# Nanobody mutations at the surface of a bacterial ASCH domain

An arginine on a β-strand stands out in this binding site, whose other residues lie in helices and loops. The target is an ASCH domain-containing protein from candidate-phyla bacteria, possibly a single domain of it, and the binder is a 115-residue nanobody. All structures and changes in binding described here are computational predictions, not experimental observations.

Target sequence: MKTTFNVQEPYRSQLLRGEKSIEGRLNKGKFSNLMPGDKIELENTGQIFLVERIAHYKNFQTMLQQEDISKIIPGISKIEEGITLYHQFYTPVQEKEYGVLAIHLKKEE

Starting nanobody: QVQLQESGGGLVQPGGSLRLSCAASGSVSSITTMGWYRQPPGKQREWVATITRLGRINYADSVKGRFAISRDNAKNTVYLQMNDLKPEDTAVYYCNAYWDDDYSWGQGTQVTVSS

Predicted structure:
């Protein structure tokens, strides 16, 4: 069974171009069920990504400190800027409640 | 369960301006980001602009400097001010909303730039 996911712009385009290869998400819903080796499709593109590994963090700050930020949010190099960006999408309450995933994706050719 | 309704499309001469509106209803508190896409005749739908609930804006290069997106969170409405319109801006313009890993789309509004 093939799982689909969505990514908002501009990050969707960055992912399709291969500039971004790590997807940061709250550890909830369908993303909490992903495992290394799973294949997921970026919805309405036909592009399949292989989940290579999944790292768990307590918050986005720790994720951005431990991961290659240039592969998560191309064009942002400062941790504080990245934290501010993620809080555009997720509240600090959600962040504390669920924790954070760094989902390492390999574009399937 | 987010419904989107666009308005403001029409016929305009090159160099003219239009303002598009898109009102969201339904489960609006879950919306993270609103935006605009367009589909030129015979071409694939392409991204135009996005604005997050806290006001972070991004534009496609082709419209940067000519289009301005804005958002009224109290009305759950996003706007697209289109200035210095060119024939290549002719398209059906779609509003969208991103929420909980899902997209909702409006039905589209036609913008035609022709002399």
């Amino acid at each position: 069974m093939k799982t689909t996911f969505n990514v908002q712009e501009p990050y969707r385009s960055q992912l399709l171009r291969g500039e971004k290869s790590i997807e940061g998400r709250l550890n909830k819903g369908k993303f909490s069920n992903l495992m290394p080796g799973d294949k997921i499709e970026l919805e309405n593109t036909g592009q399949i990504f292989l989940v290579e590994r999944i790292a768990h963090y307590k918050n986005f700050q720790t994720m951005l400190q431990q991961e290659d930020i240039s592969k998560i949010i191309p064009g942002i190099s400062k941790i504080e800027e990245g934290i501010t960006l993620y809080h555009q999408f997720y509240t600090p309450v959600q962040e504390k409640e669920y924790g954070v995933l760094a989902i390492h994706l390999k574009k399937e050719e | 369960q987010v419904q989107l309704q666009e308005s403001g499309g029409g016929l305009v001469q090159p160099g003219g301006s239009l303002r598009l509106s898109c009102a969201a209803s339904g489960s609006v508190s879950s919306i993270t980001t609103m935006g605009w896409y367009r589909q030129p005749p015979g071409k694939q739908r392409e991204w135009v602009a996005t604005i997050t609930r806290l006001g972070r804006i991004n534009y496609a290069d082709s419209v940067k400097g000519r289009f301005a997106i804005s958002r009224d969170n109290a009305k759950n409405t996003v706007y697209l001010q289109m200035n210095d319109l060119k024939p290549e801006d002719t398209a059906v313009y779609y509003c969208n909303a991103y929420w909980d890993d899902d997209y909702s789309w409006g039905q589209g509004t036609q913008v035609t730039v022709s002399s």

Residues are numbered sequentially along each chain, not by an antibody scheme. At the start, the nanobody's CDR3 lies against target Asn6 to Gln8 and the basic Arg25, Lys28 and Lys30. CDR1 and CDR2 reach target Gln8, Pro10 and the helix bearing Leu85, Gln88 and Phe89. Each variant mutates the incumbent, the best nanobody so far, and is compared with it.

## 1. Arg53→Asn/Asp102→His

The predicted effect is negative. In the incumbent, Arg53 of CDR2 hydrogen-bonds to the backbone of target Gln88, while Asp102 of CDR3 sits near the like-charged target Glu43. The variant has no reliable placement, so it is unknown whether the shorter asparagine keeps the bond or histidine eases the repulsion.

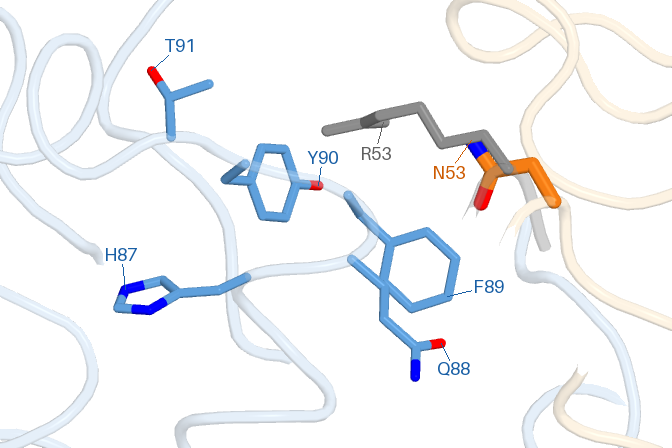
Arg53→Asn near target Gln88 and Phe89, with the old side chain gray, the new one orange and target residues blue. Each close-up shows one of several predicted models, with close polar atoms joined by dashes; a bond that most other predictions lack is treated as absent in the text.

## 2. Thr52→Ile/Gly55→Pro

This CDR2 pair is expected to reduce affinity. Thr52 rests against target Gln88 and hydrogen-bonds to it, which an isoleucine side chain cannot do. Gly55 has no steady contact, but proline could strain the loop. The resulting pose is too uncertain to test either explanation.

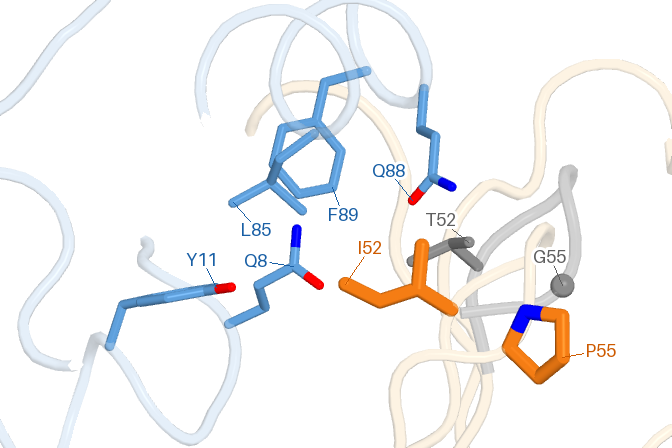
Thr52→Ile/Gly55→Pro near target Leu85, Gln88 and Phe89.

## 3. Leu54→Met/Gly55→Ala

Predicted affinity is lower, and no dependable complex emerges. Leu54 had leaned on target Gln88. Both Gly55 replacements accompany losses, so the loop may need glycine's backbone freedom, although neither is tested alone.

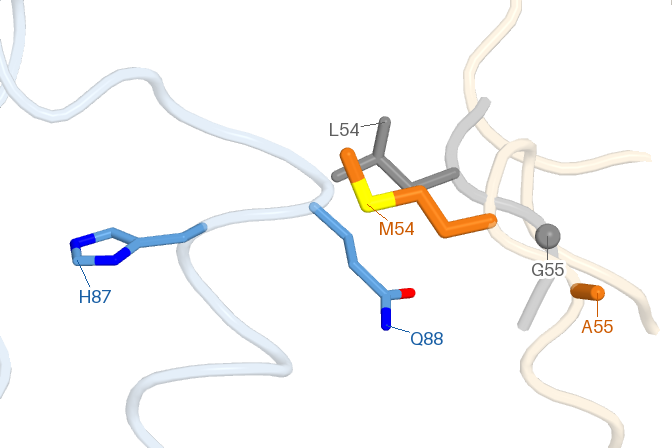
Leu54→Met/Gly55→Ala beside target His87 and Gln88.

## 4. Leu54→Gly/Tyr103→Glu

The predicted effect is strongly positive, and this variant becomes the incumbent. Gly54 only grazes target Gln88. In CDR3, Tyr103 had lain against target Asn6 and bonded to the Val7 backbone, whereas Glu103 hydrogen-bonds to Asn6.

Nanobody Thr50 gains a bond to the target Glu9 backbone, Thr52 reaches target Phe89 and Tyr98 reaches target Val7, while the Asp101 backbone loses its bond to target Asn6. Shedding bulk may let the loops settle better, but the credit cannot be divided between the mutations.

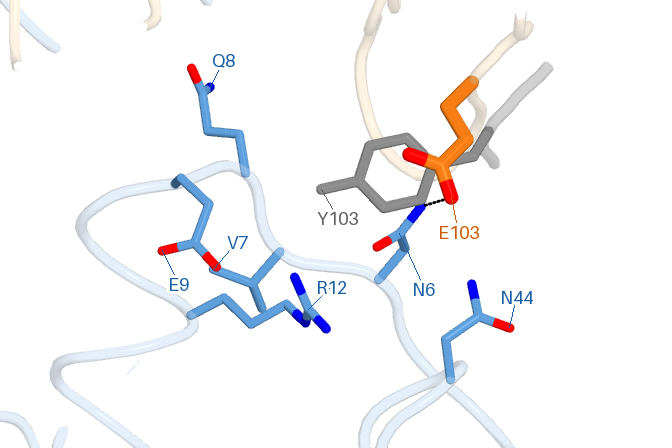
Tyr103→Glu near target Asn6, Val7 and Arg12.

## 5. Thr32→Glu/Glu103→Asn

The nanobody is less likely to bind, by the model, and its pose changes. Position 32 in CDR1 trades contact with target Phe89 for a salt bridge to Lys28. Asn103 bonds to the target Phe89 backbone instead of Asn6. The new polar contacts apparently do not make up for the arrangement they replace.

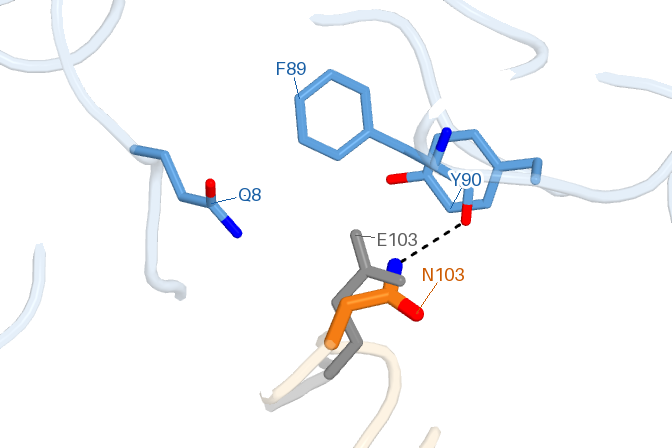
Glu103→Asn near target Gln8, Phe89 and Tyr90, with the old binder laid onto the new pose.

## 6. Thr50→Glu/Tyr98→Thr

Predicted affinity is much lower, with no trustworthy pose. Thr50 of CDR2 had bonded to the backbone of target Glu9, so glutamate risks putting like charges together. Threonine is probably too small to replace Tyr98 of CDR3, which spans target Asn6, Val7 and Gln8.

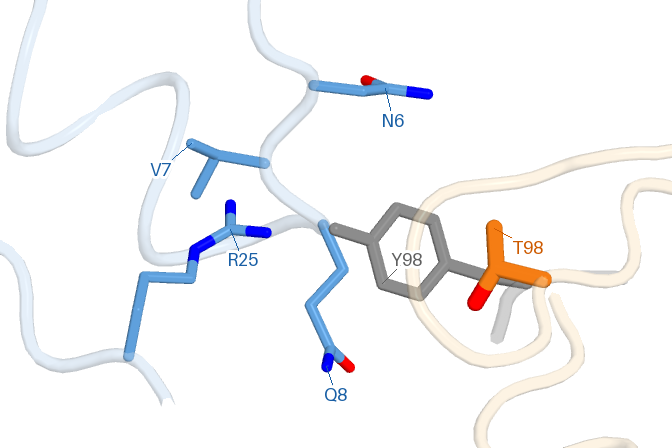
Tyr98→Thr near target Asn6 to Gln8 and Arg25, with the variant laid onto the earlier pose.

## 7. Thr32→Phe/Tyr98→Phe

These mutations are expected to enhance affinity, and both are carried forward. Phe32 extends its position's contact from target Phe89 to Tyr90, an aromatic patch suited to a nonpolar ring. Phe98 gives up tyrosine's hydrogen bond to the target Asn6 backbone but still covers Asn6 to Gln8, suggesting that the ring matters more than the hydroxyl. Nanobody Thr33 loses its close fit against target Gln8.

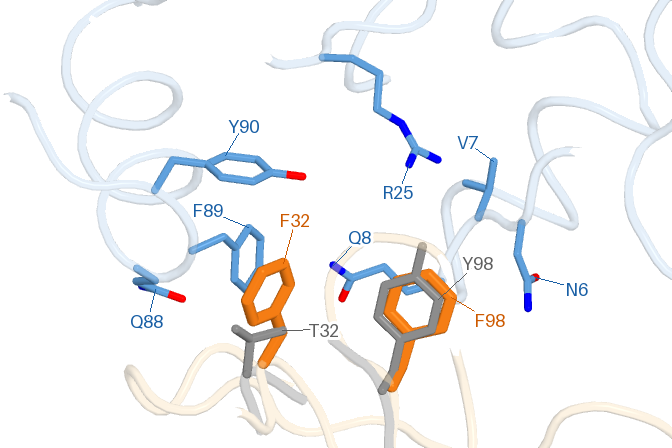
Tyr98→Phe/Thr32→Phe with target Asn6 to Gln8, Phe89 and Tyr90.

## 8. Phe32→Ser/Arg56→Ile

Predicted affinity is higher, making this the new incumbent. Ser32 keeps contact with target Phe89 but not Tyr90. Arg56 of CDR2, which by now touched target Ile76 and formed a salt bridge with Glu81, gives way to an isoleucine nestled against target Leu85 and Gln88.

The Gly54 backbone now bonds to target Gln88, Thr52 shifts its packing from Phe89 to Gln88, and Thr33 again fits against target Gln8, though Arg53 stops leaning on Gln88. A compact hydrophobic side chain plausibly seats CDR2 better on the helix, but Ser32 may also contribute.

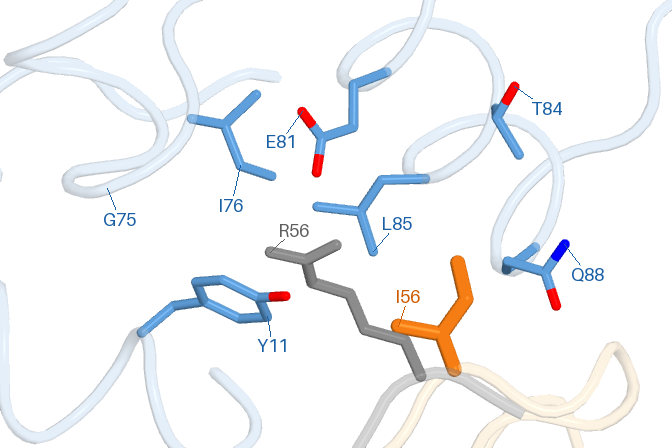
Arg56→Ile among target Ile76, Glu81, Leu85 and Gln88.

## 9. Phe98→Tyr/Glu103→Phe

The predicted effect is strongly negative. Tyr98 regains its bond to the target Asn6 backbone but loses Val7. Phe103 lies on target Asn6 and Gln8 without glutamate's hydrogen bond. Although the Asp101 backbone bonds to target Asn6 again, nanobody Asp100 loses its salt bridge to target Arg25 and its hold on Tyr90. Earlier incumbents carried Tyr98, which casts suspicion on position 103 without isolating it.

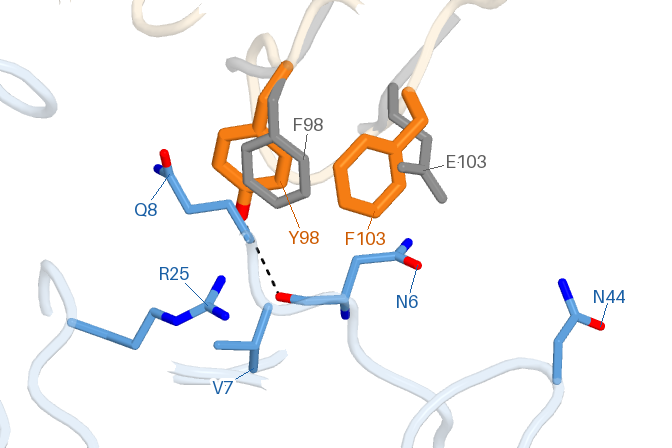
Phe98→Tyr/Glu103→Phe near target Asn6 to Gln8 and Arg25.

## 10. Ile56→Asn/Phe98→Leu

By the model, this variant is far less likely to bind, and it cannot be placed with confidence. Polar asparagine seems a poor partner for target Leu85, and leucine lacks the flat face that Phe98 presents to target Asn6 to Gln8.

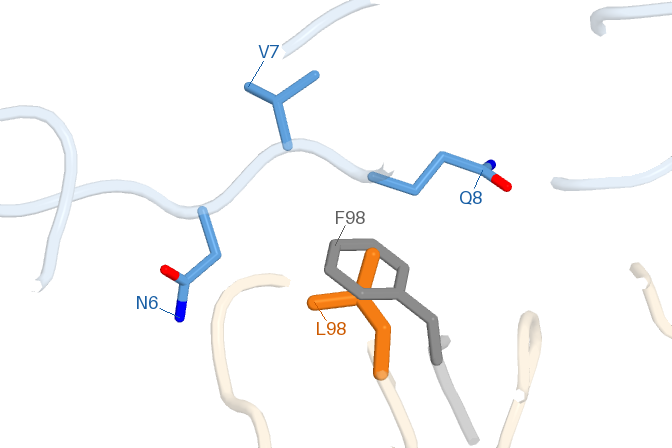
Phe98→Leu beside target Asn6, Val7 and Gln8.

## 11. Phe98→Thr/Asp101→Trp

The pair is expected to reduce affinity sharply, and the pose is unresolved. Asp101 of CDR3 had formed salt bridges with target Arg25 and Lys30, bonded to the Asn6 backbone and fitted against Phe5, Asn6 and Phe31. Tryptophan brings bulk and no charge to this basic pocket, while the ring at 98 also disappears.

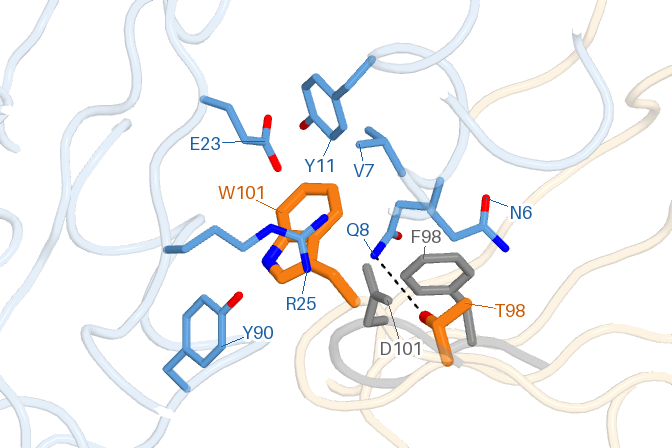
Asp101→Trp/Phe98→Thr near target Asn6 to Gln8, Arg25 and Tyr90.

## 12. Phe98→His/Glu103→Tyr

Predicted affinity is far lower. The smaller, more polar His98 touches only target Gln8. Tyr103 rests against target Asn6 and Glu43 and hydrogen-bonds to the latter instead of the former. Nanobody Asp101 regains its backbone bond to target Asn6 and escapes Glu43, but Asp100 no longer rests on target Tyr90. The lost coverage may outweigh these gains.

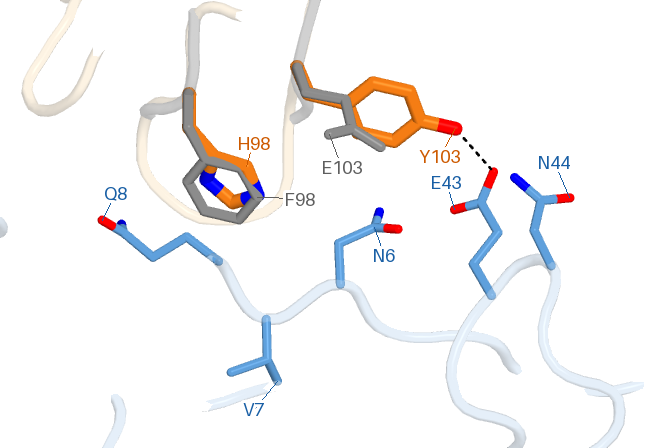
Phe98→His/Glu103→Tyr near target Asn6 to Gln8 and Glu43.

## 13. Ile56→Thr/Glu103→Leu

The predicted effect is large and negative, and no credible pose results. Threonine offers target Leu85 less nonpolar surface than isoleucine does, and a leucine side chain cannot hydrogen-bond to target Asn6. Either could be responsible.

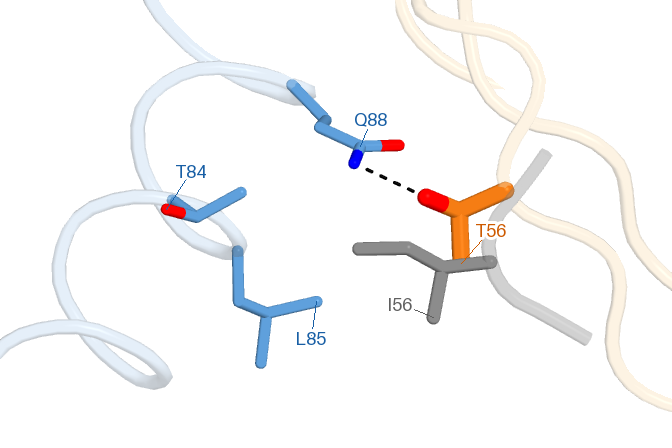
Ile56→Thr beside target Thr84, Leu85 and Gln88.

## 14. Thr33→His/Glu103→Asn

Binding is much less likely, by the model, and the geometry is uncertain. Thr33 of CDR1 had fitted against target Gln8 and hydrogen-bonded to it, a spot histidine may crowd. Asn103 accompanies a loss again, so polarity alone may not substitute for glutamate.

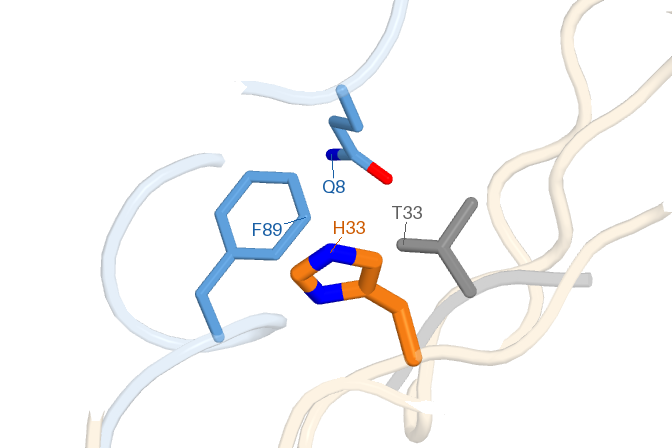
Thr33→His between target Gln8 and Phe89.

## 15. Ser32→Ile/Asp101→Gly

These mutations are expected to reduce affinity greatly. Ile32 retains contact with target Phe89, but Gly101 merely brushes target Asn6 and Glu43, forfeiting the salt bridges to Arg25 and Lys30. Nanobody Asp100 also lets go of target Arg25 and Tyr90, while Glu103 gains a salt bridge to target Arg12. The emptied basic pocket is the likeliest cause.

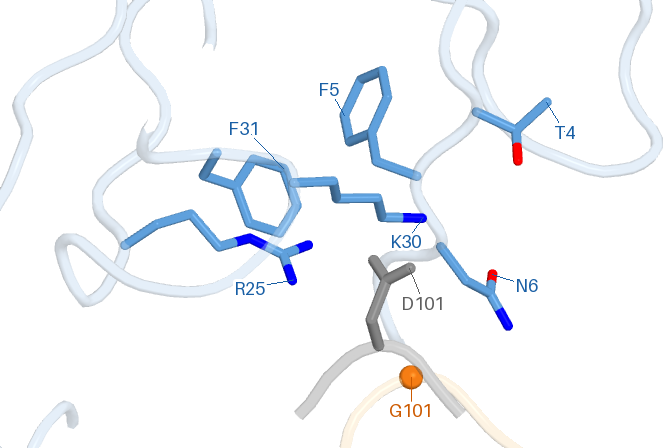
Asp101→Gly near target Phe5, Asn6, Arg25, Lys30 and Phe31.

## 16. Thr52→Gln/Asn58→Tyr

Predicted affinity is much lower. Gln52 touches target Gln88 and Phe89 but hydrogen-bonds to Tyr11 instead of Gln88. Tyr58, also in CDR2, keeps asparagine's contact with target Pro10 and adds a bond to Tyr11. Apart from the lost Gln88 bond, the contacts do little to explain so large a drop.

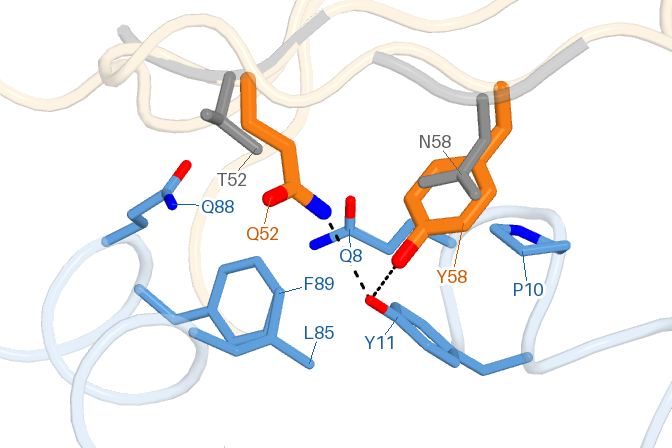
Thr52→Gln/Asn58→Tyr near target Pro10, Tyr11, Gln88 and Phe89.

## 17. Gly54→Glu/Asp101→Tyr

The predicted effect is strongly negative, leaving no well-defined complex. Tyrosine cannot replace aspartate's salt bridges to target Arg25 and Lys30, and a side chain at 54 may disturb the backbone that bonds to target Gln88.

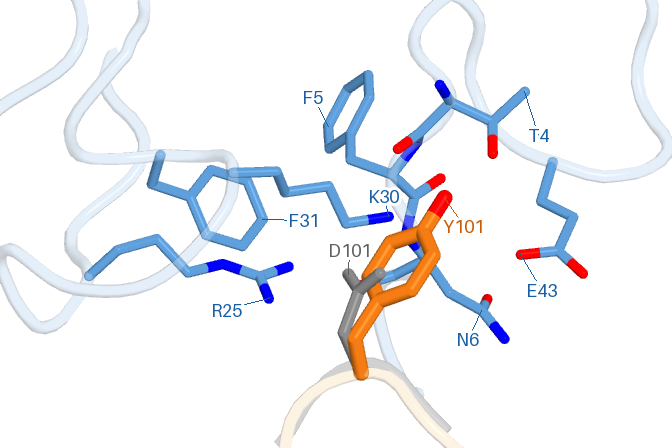
Asp101→Tyr near target Arg25, Lys30 and Phe31, with the variant laid onto the earlier pose.

## 18. Asn58→Asp/Glu103→Phe

The model finds this variant far less likely to bind and gives it no firm pose. Aspartate puts a charge where Asn58 met the nonpolar target Pro10, and phenylalanine removes the side-chain hydrogen bond to target Asn6.

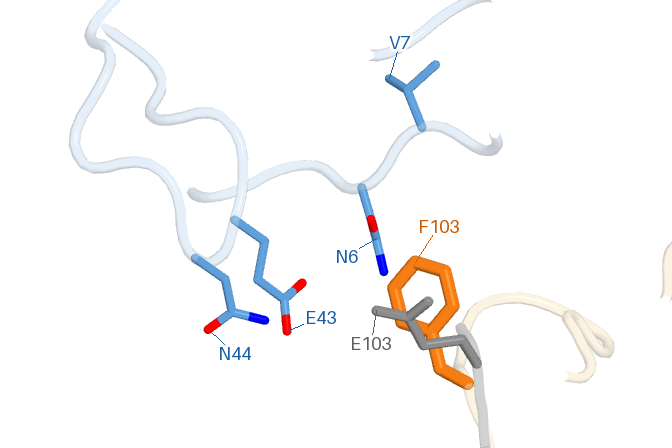
Glu103→Phe near target Asn6 and Glu43, with the variant laid onto the earlier pose.

## The best design and what the target favors

Variant 8 is the best design, with a confidently modelled interface and much higher predicted affinity than the start. It carries Thr32→Ser/Leu54→Gly/Arg56→Ile/Tyr98→Phe/Tyr103→Glu.

Final nanobody: QVQLQESGGGLVQPGGSLRLSCAASGSVSSISTMGWYRQPPGKQREWVATITRGGIINYADSVKGRFAISRDNAKNTVYLQMNDLKPEDTAVYYCNAFWDDDESWGQGTQVTVSS

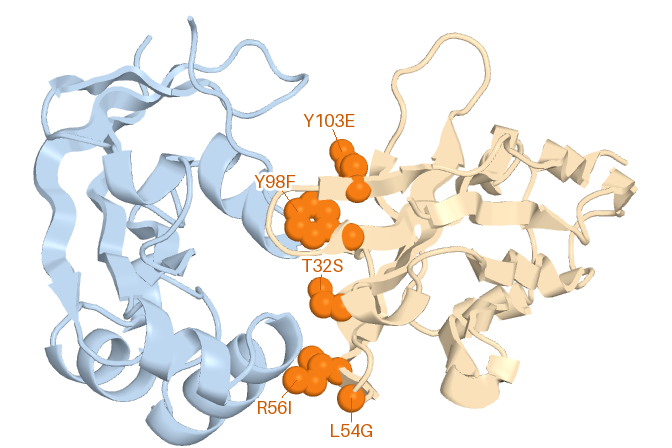
The whole final complex, with the target pale blue, the nanobody pale orange and side chains that differ from the start as orange spheres.

Because mutations came in pairs, preferences at single positions are inferences. In CDR3, the predictions favor a six-membered aromatic ring at 98 over target Asn6 to Gln8, and glutamate at 103 bonding to target Asn6. They also favor aspartates at 100 and 101, the first meeting target Arg25 and Tyr90, the second Arg25 and Lys30 despite the nearby Glu43.

Along the target helix, the favored CDR2 is compact: Thr52 and the Gly54 backbone bond to target Gln88, and hydrophobic Ile56 covers target Leu85. Nanobody Thr33 holds target Gln8, Asn58 meets Pro10, and framework Tyr37 and Trp47 rest against Glu9. Position 32 appears more tolerant, since threonine, phenylalanine and serine all contact target Phe89 in successive incumbents.

The predictions argue against removing the charge at 101 or 103, shrinking the ring at 98, placing small polar residues at 56, enlarging Thr33 or Thr52, and replacing Gly55. They also disfavor gaining new polar contacts at the expense of those to target Asn6, Arg25 and Gln88.